# Nanobody edits against a bacterial ArsR-type protein

The target is a bacterial protein containing an ArsR-type helix-turn-helix domain. The site is a largely helical surface with adjoining loops, and the binder is a 115-residue nanobody.

Target sequence: MPRQPQSPEPDEIELGAVLSALADPHRRRVVRALVHDVDASERSCTSFGLDLSKSTRSHHFKVLREAGLVRQVDRGNRSGVTLRRQDLDARFPGLLALIGDEDGD

Starting nanobody: QVQLQESGGGLVQAGGSLRLSCAVSGIDGIIDNFYWYRQAPGKQRELVAIIYLFGYTLYADSAKGRFTISRDNTKNTVYLQMDNLKPEDTAVYYCNARHDGVSYWGQGTQVTVSS

Co-folded model of the target and the binder:
């Protein structure tokens, strides 16, 4: 039976884990896209334009999930992902704005 | 006792404009983030726009180019200017203010857009 580490509860999200997860540019690209996607409730893990192997992509989403940045939902042969926007806005009020504005354009 | 008072809703013809306001009382200080949500009958509540403390804004695709969120920190008030309104914008609009990790909700204001 596969083990899936639980995502942190909202009050257990730690800044160090969040910053470590965001150090990788692929993970920042995923989170930035989700920040801008205000009305989207769920996106496929393959929809972010990451030119990476399946195993490398799976690792990146595991890191994001375990840091408390995203929620993942198993849809059989694919995973959906959503941003934990309300939790992150509650815990770190300006963080998502910073990520969303990173590139300027 | 924190209170959020929405105003500015009503009935408007398609193509028209409305400005919603939401004033927060009972908090000493500047609100961290403001959100506008809406809920149409039979649908889930959806996020429409966000404004952060220093003015960064985000919009749902359905609102981009037509709605503008703004805030006046001297009055702890958030606004939603809604232009070129469409019948599908008909909903109850809710103000949400987040401060020091706590979320506060208004009672909602009805917006009805007739064709």
């Amino acid at each position: 039976m596969p083990r899936q580490p639980q995502s942190p509860e909202p009050d257990e999200i730690e800044l160090g884990a969040v910053l470590s997860a965001l150090a990788d540019p692929h993970r920042r690209r995923v989170v930035r896209a989700l920040v801008h996607d205000v009305d989207a409730s769920e996106r496929s893990c393959t929809s972010f334009g990451l030119d990476l192997s399946k195993s490398t992509r799976s690792h990146h989403f595991k890191v994001l999930r375990e840091a408390g940045l995203v929620r993942q939902v198993d849809r059989g042969n694919r995973s959906g992902v959503t941003l934990r926007r309300q939790d992150l806005d509650a815990r770190f009020p300006g963080l998502l704005a910073l990520i969303g504005d990173e590139d300027g354009d | 006792q924190v209170q959020l008072q929405e105003s500015g809703g009503g009935l408007v013809q398609a193509g028209g404009s409305l400005r919603l306001s939401c004033a927060v009382s009972g908090i000493d200080g500047i609100i961290d983030n403001f959100y506008w949500y809406r809920q149409a009958p039979g649908k889930q509540r959806e996020l429409v726009a966000i404004i952060y403390l220093f003015g960064y804004t985000l919009y749902a695709d359905s609102a981009k180019g037509r709605f503008t969120i703004s805030r006046d920190n001297t009055k702890n008030t958030v606004y939603l200017q809604m232009d070129n309104l469409k019948p599908e914008d008909t909903a109850v609009y809710y103000c949400n203010a987040r401060h020091d990790g706590v979320s506060y909700w208004g009672q909602g204001t009805q917006v009805t857009v007739s064709s």

Structures and binding effects are all computed, so each outcome is a prediction and not a measurement. Numbering is sequential along each chain and follows no antibody scheme. Edits are always to the binder, and each design is compared with the baseline, the best design up to that point.

## CDR1 and the patch around target H36

Design 1 combines L58F and Y59F in CDR2, and predicted binding is greatly reduced. In the baseline, L58 rests against target V35 and H36, while Y59 only grazes target H36 and V38. The variant has no reliable placement on the target. A ring may fit poorly at position 58, but the edits are not tested separately.

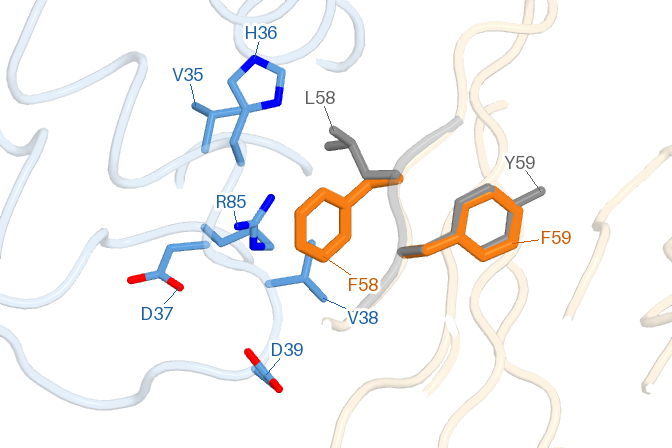
L58F and Y59F laid onto the earlier pose near target V35, H36 and V38, with old side chains gray, new ones orange and target residues blue. Here and below, any dashes link polar atoms that lie close in one sampled model; a bond that most other predictions lack is treated as absent in the text.

Design 2 makes N33G in CDR1, which improves predicted binding. N33 lightly touches target D89 and P93, and glycine makes no lasting contact. The contacts do not explain the gain. N33G enters the baseline.

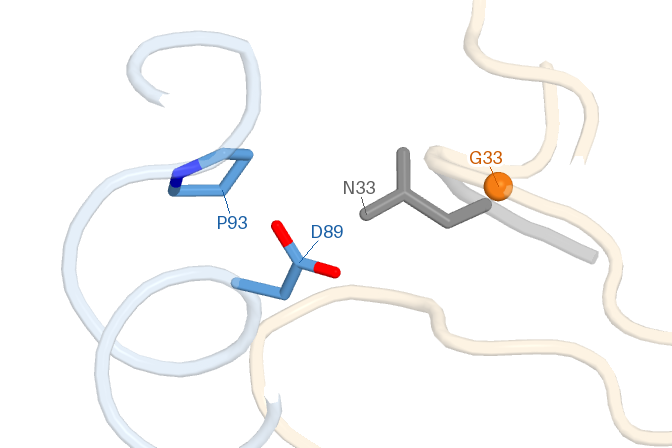
N33G beside target D89 and P93.

With D32Y and L58M, design 3 shows sharply reduced predicted binding. Binder D32 normally lies against target P93, and L58 against target V35 and H36. The variant cannot be placed with confidence, and either the bulkier tyrosine or the more flexible methionine could be responsible.

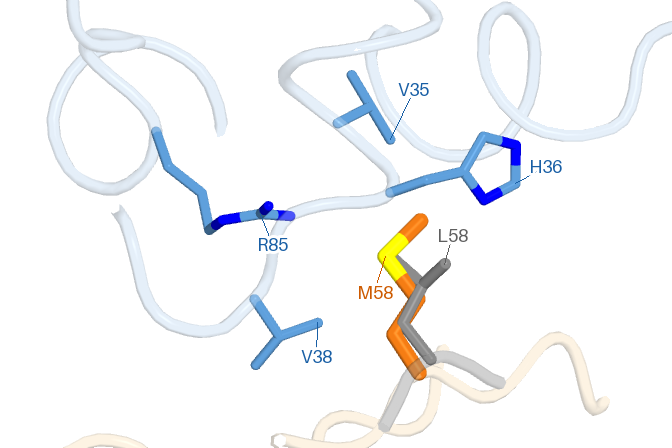
L58M near target V35, H36 and V38.

Design 4 carries Y35I alone, and predicted binding is strongly reduced. The CDR1 tyrosine hydrogen-bonds to target D89, and no dependable pose remains after the edit. Isoleucine is shorter and has no hydroxyl, which suggests that this bond helps seat the nanobody.

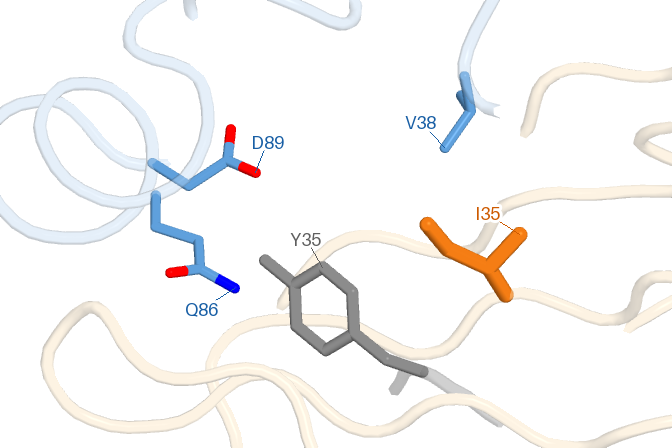
Y35I near target Q86 and D89.

Y35R and L58Y, in design 5, greatly reduce predicted binding. They replace the partner of target D89 and the leucine covering target V35 and H36, leaving the pose uncertain. Arginine could in principle pair with aspartate, but any such benefit does not show alongside L58Y.

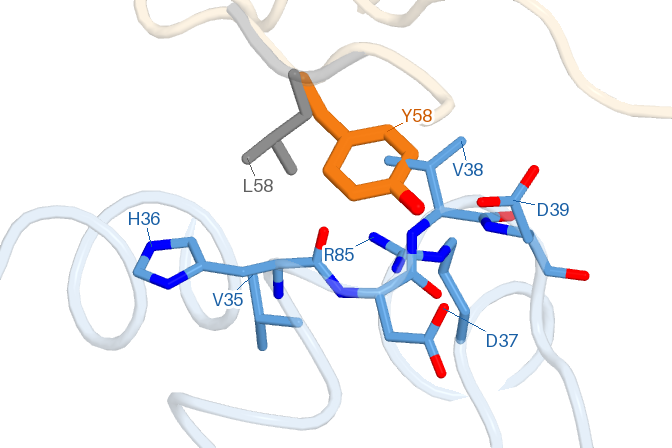
L58Y laid onto the earlier pose near target V35, H36 and V38.

## CDR2, CDR3 and the surface from target R85 to D101

Design 6 pairs F54N with Y56L, and predicted binding is improved. F54 has no steady partner, whereas asparagine brushes target A97, L98 and D101. Leucine keeps the packing of Y56 against target A97 and G100, but gives up its contact with target D101 and its hydrogen bonds to target H36 and the G100 backbone.

Elsewhere, binder Y52 gains a hydrogen bond to target R85, and binder E46 no longer sits near the like-charged target D39. The smaller side chains may let CDR2 settle more comfortably. Both edits are carried forward.

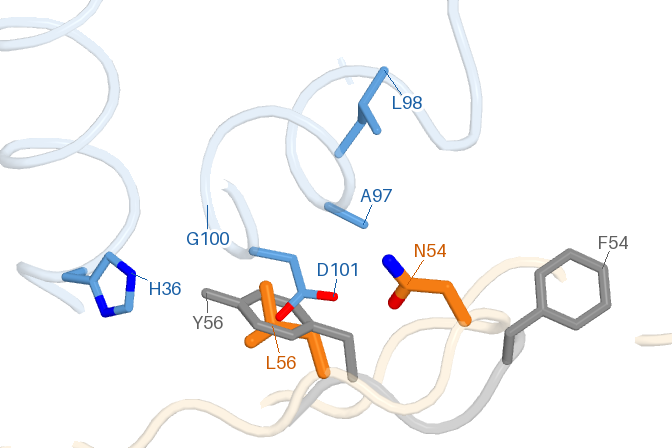
Y56L and F54N with target H36, A97, L98, G100 and D101.

For design 7, with Y52L and Y59T, predicted binding is greatly reduced. Y52 hydrogen-bonds to target R85 and D89 and packs against D89 and A97, while Y59 just skims target V38. No convincing pose is found. Y52L is the likelier cause because it replaces the more engaged residue.

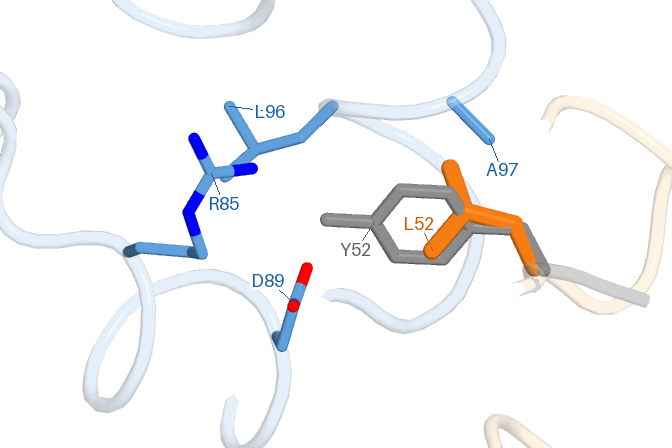
Y52L laid onto the earlier pose near target R85, D89 and A97.

Design 8 introduces L58T and, in CDR3, R98N, with a large reduction in predicted binding. Threonine contacts target H36 and V38 but leaves V35. Asparagine retains the hydrogen bond to target Q86 and the packing on A90, but loses D89. A new bond from binder N96 to Q86 does not compensate. Weaker hydrophobic cover and the loss of a positive charge near D89 may both contribute.

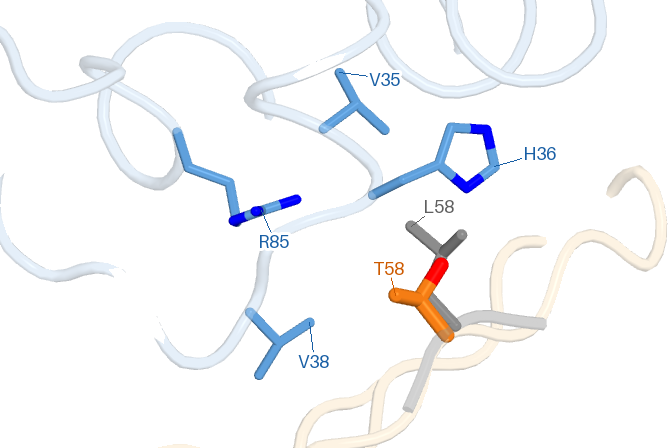
L58T near target V35, H36 and V38.

N54F and V102D reduce predicted binding in design 9. Restoring phenylalanine removes the light contacts with target A97, L98 and D101, and CDR3 position 102 has no steady contact before or after. Binder Y35 gains packing on target Q86 and binder D61 on target D39, while binder R98 loses its packing on target D89. The result is consistent with a preference for N54, although V102D may share the cost.

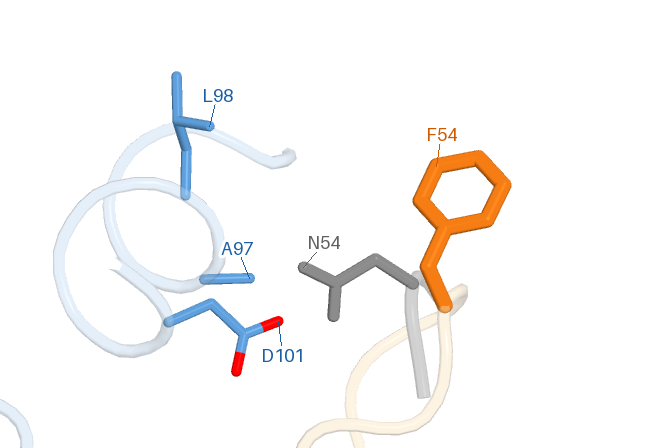
N54F near target A97, L98 and D101.

Design 10 combines N54F with G101M, and predicted binding is strongly reduced. Phenylalanine again makes no stable contact. Methionine packs against target A90, which the CDR3 glycine only grazes, so an added contact does not guarantee a better design. Replacing glycine may also restrict the loop.

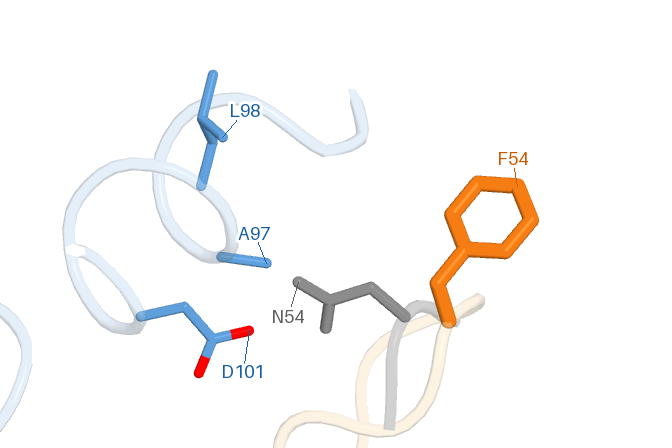
N54F with target A97, L98 and D101.

In design 11, Y52F and G101D sharply reduce predicted binding. Phenylalanine keeps the ring but lacks the hydroxyl that bonds to target R85 and D89. The new aspartate adds a negative charge where glycine lies near target A90, next to the acidic D89. Either edit could explain why no reliable pose emerges.

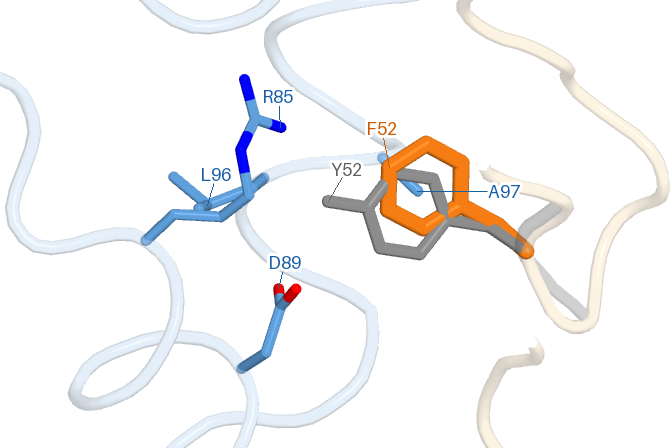
Y52F laid onto the earlier pose near target R85, D89 and A97.

## Loop positions around target Q86, D89 and A97

Design 12 makes the single edit Y35S, and predicted binding is greatly reduced. Tyrosine bonds to target D89, whereas the serine variant has no dependable placement. Serine keeps a hydroxyl but on a much shorter side chain. Together with Y35I, this suggests that the position needs the reach and bulk of tyrosine, probably along with its polar tip.

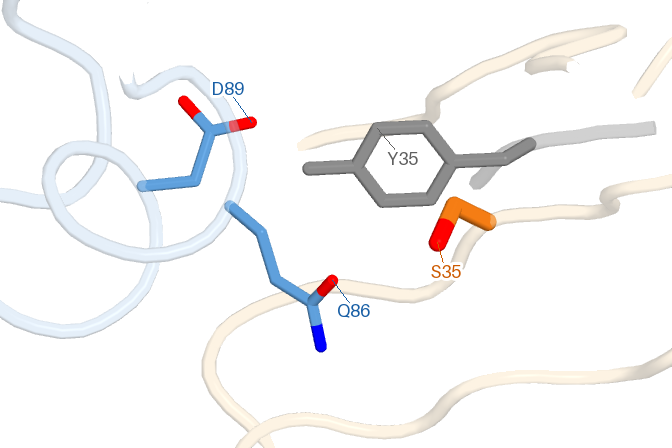
Y35S near target Q86 and D89.

N54G, alone in design 13, reduces predicted binding. The light contacts with target A97, L98 and D101 disappear, although binder L56 now packs on target D101. Since neither glycine nor phenylalanine engages the target here, asparagine appears to contribute more than small size.

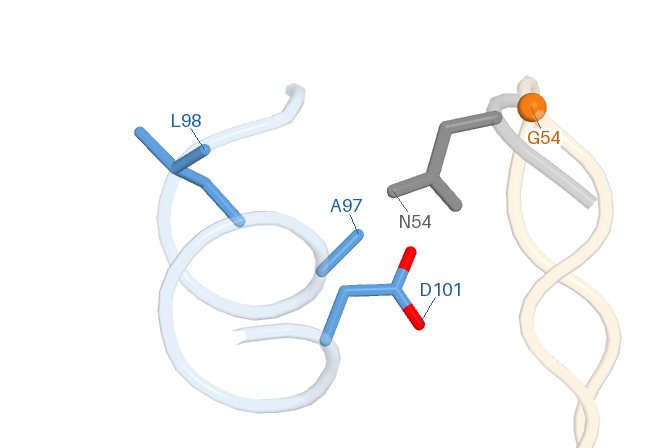
N54G near target A97, L98 and D101.

Design 14 combines G33V with S103E, and predicted binding is greatly improved. Position 33 has no steady target contact with either residue. At the end of CDR3, glutamate lightly touches target Q86, where serine has no lasting partner. So faint a contact does not explain so large a gain, and neither edit can be credited alone. Both join the baseline.

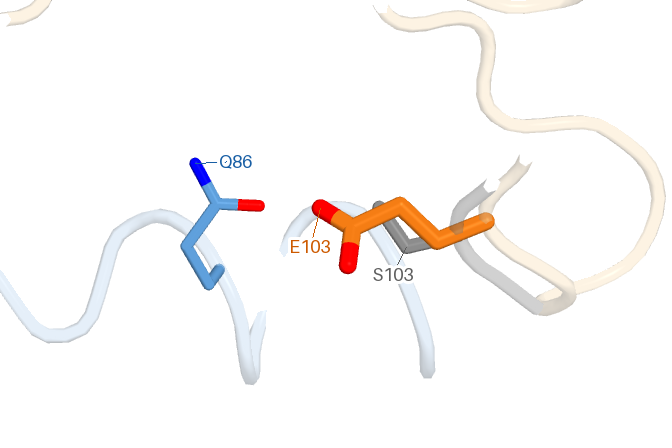
S103E beside target Q86.

With L56P, design 15 has strongly reduced predicted binding. Proline keeps the contact with target A97 but loses G100. Hydrogen bonds from binder Y52 to target R85 and from binder N54 to the target A97 backbone, present in this baseline, also vanish. The constrained backbone of proline probably distorts CDR2 and displaces its neighbors.

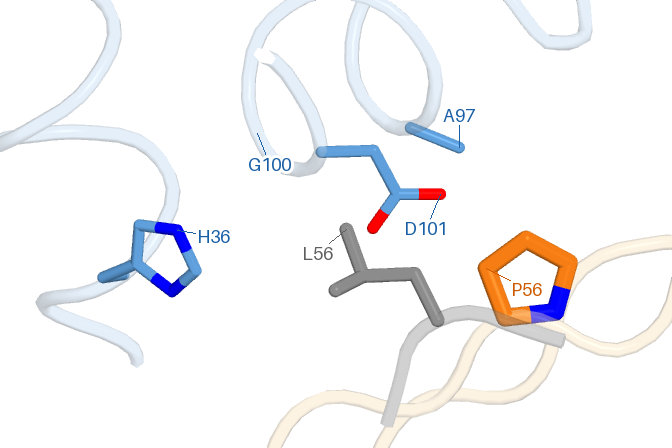
L56P near target A97, G100 and D101.

Design 16 carries D32F and Y52Q, which greatly reduce predicted binding. Binder D32 normally rests on target P93, and Y52 engages target R85, D89 and A97. The variant cannot be positioned reliably. Glutamine can form hydrogen bonds but offers no ring for packing, and a bulky residue at 32 may be a separate problem.

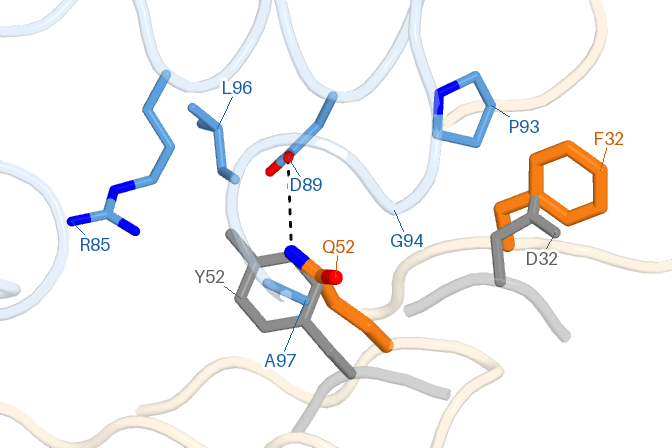
Y52Q and D32F near target R85, D89, P93 and A97.

Y35E and R98K, in design 17, bring a large reduction in predicted binding. Y35 packs on target Q86 and bonds to D89, whereas glutamate bonds to Q86 and puts a negative charge close to D89. Lysine keeps a bond to Q86 and packs against it, but loses arginine's packing on target D89 and A90. Charge repulsion and lost packing are both plausible causes.

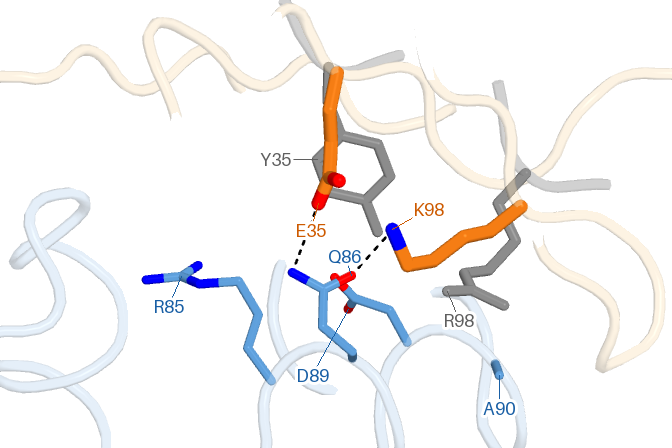
R98K and Y35E with target R85, Q86, D89 and A90.

## The interface as a whole

Design 14 is the best overall, differing from the start by N33V, F54N, Y56L and S103E. Its predicted binding is greatly improved over the start, and its interface is modeled with confidence.

Final nanobody: QVQLQESGGGLVQAGGSLRLSCAVSGIDGIIDVFYWYRQAPGKQRELVAIIYLNGLTLYADSAKGRFTISRDNTKNTVYLQMDNLKPEDTAVYYCNARHDGVEYWGQGTQVTVSS

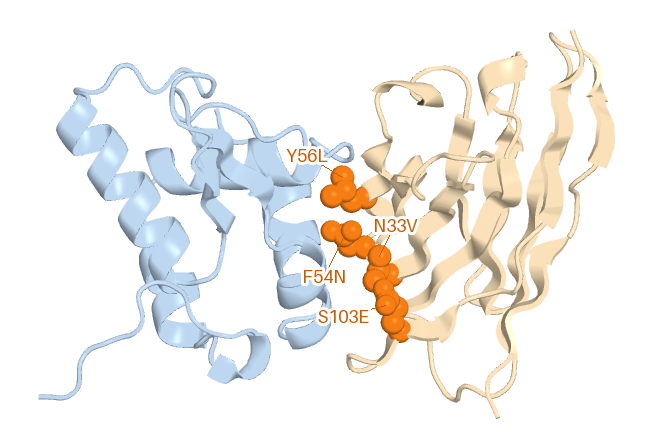
The whole final complex, with the target pale blue, the binder pale orange and side chains that differ from the start as orange spheres.

The predictions favor long, hydrogen-bonding side chains around target R85, Q86 and D89, supplied by binder Y35, Y52 and R98. The evidence is most direct for Y35, since the other two change only alongside a second edit. Framework Y37 also bonds to target Q86, while binder I50 and L47 pack on target R85 and V38, though none of these three is varied.

Around this center, the predictions favor binder N54 for the target A97 backbone, L56 against target A97 and G100, and L58 over target V35 and H36. Every design that replaces L58, or D32 beside target P93, fares much worse, though always with another edit present. V33 and E103 are favored as a pair, for reasons the contacts leave open.

The modeled results argue against shortening binder Y35, placing an acid close to target D89, using glycine or phenylalanine at binder position 54, and putting proline at position 56.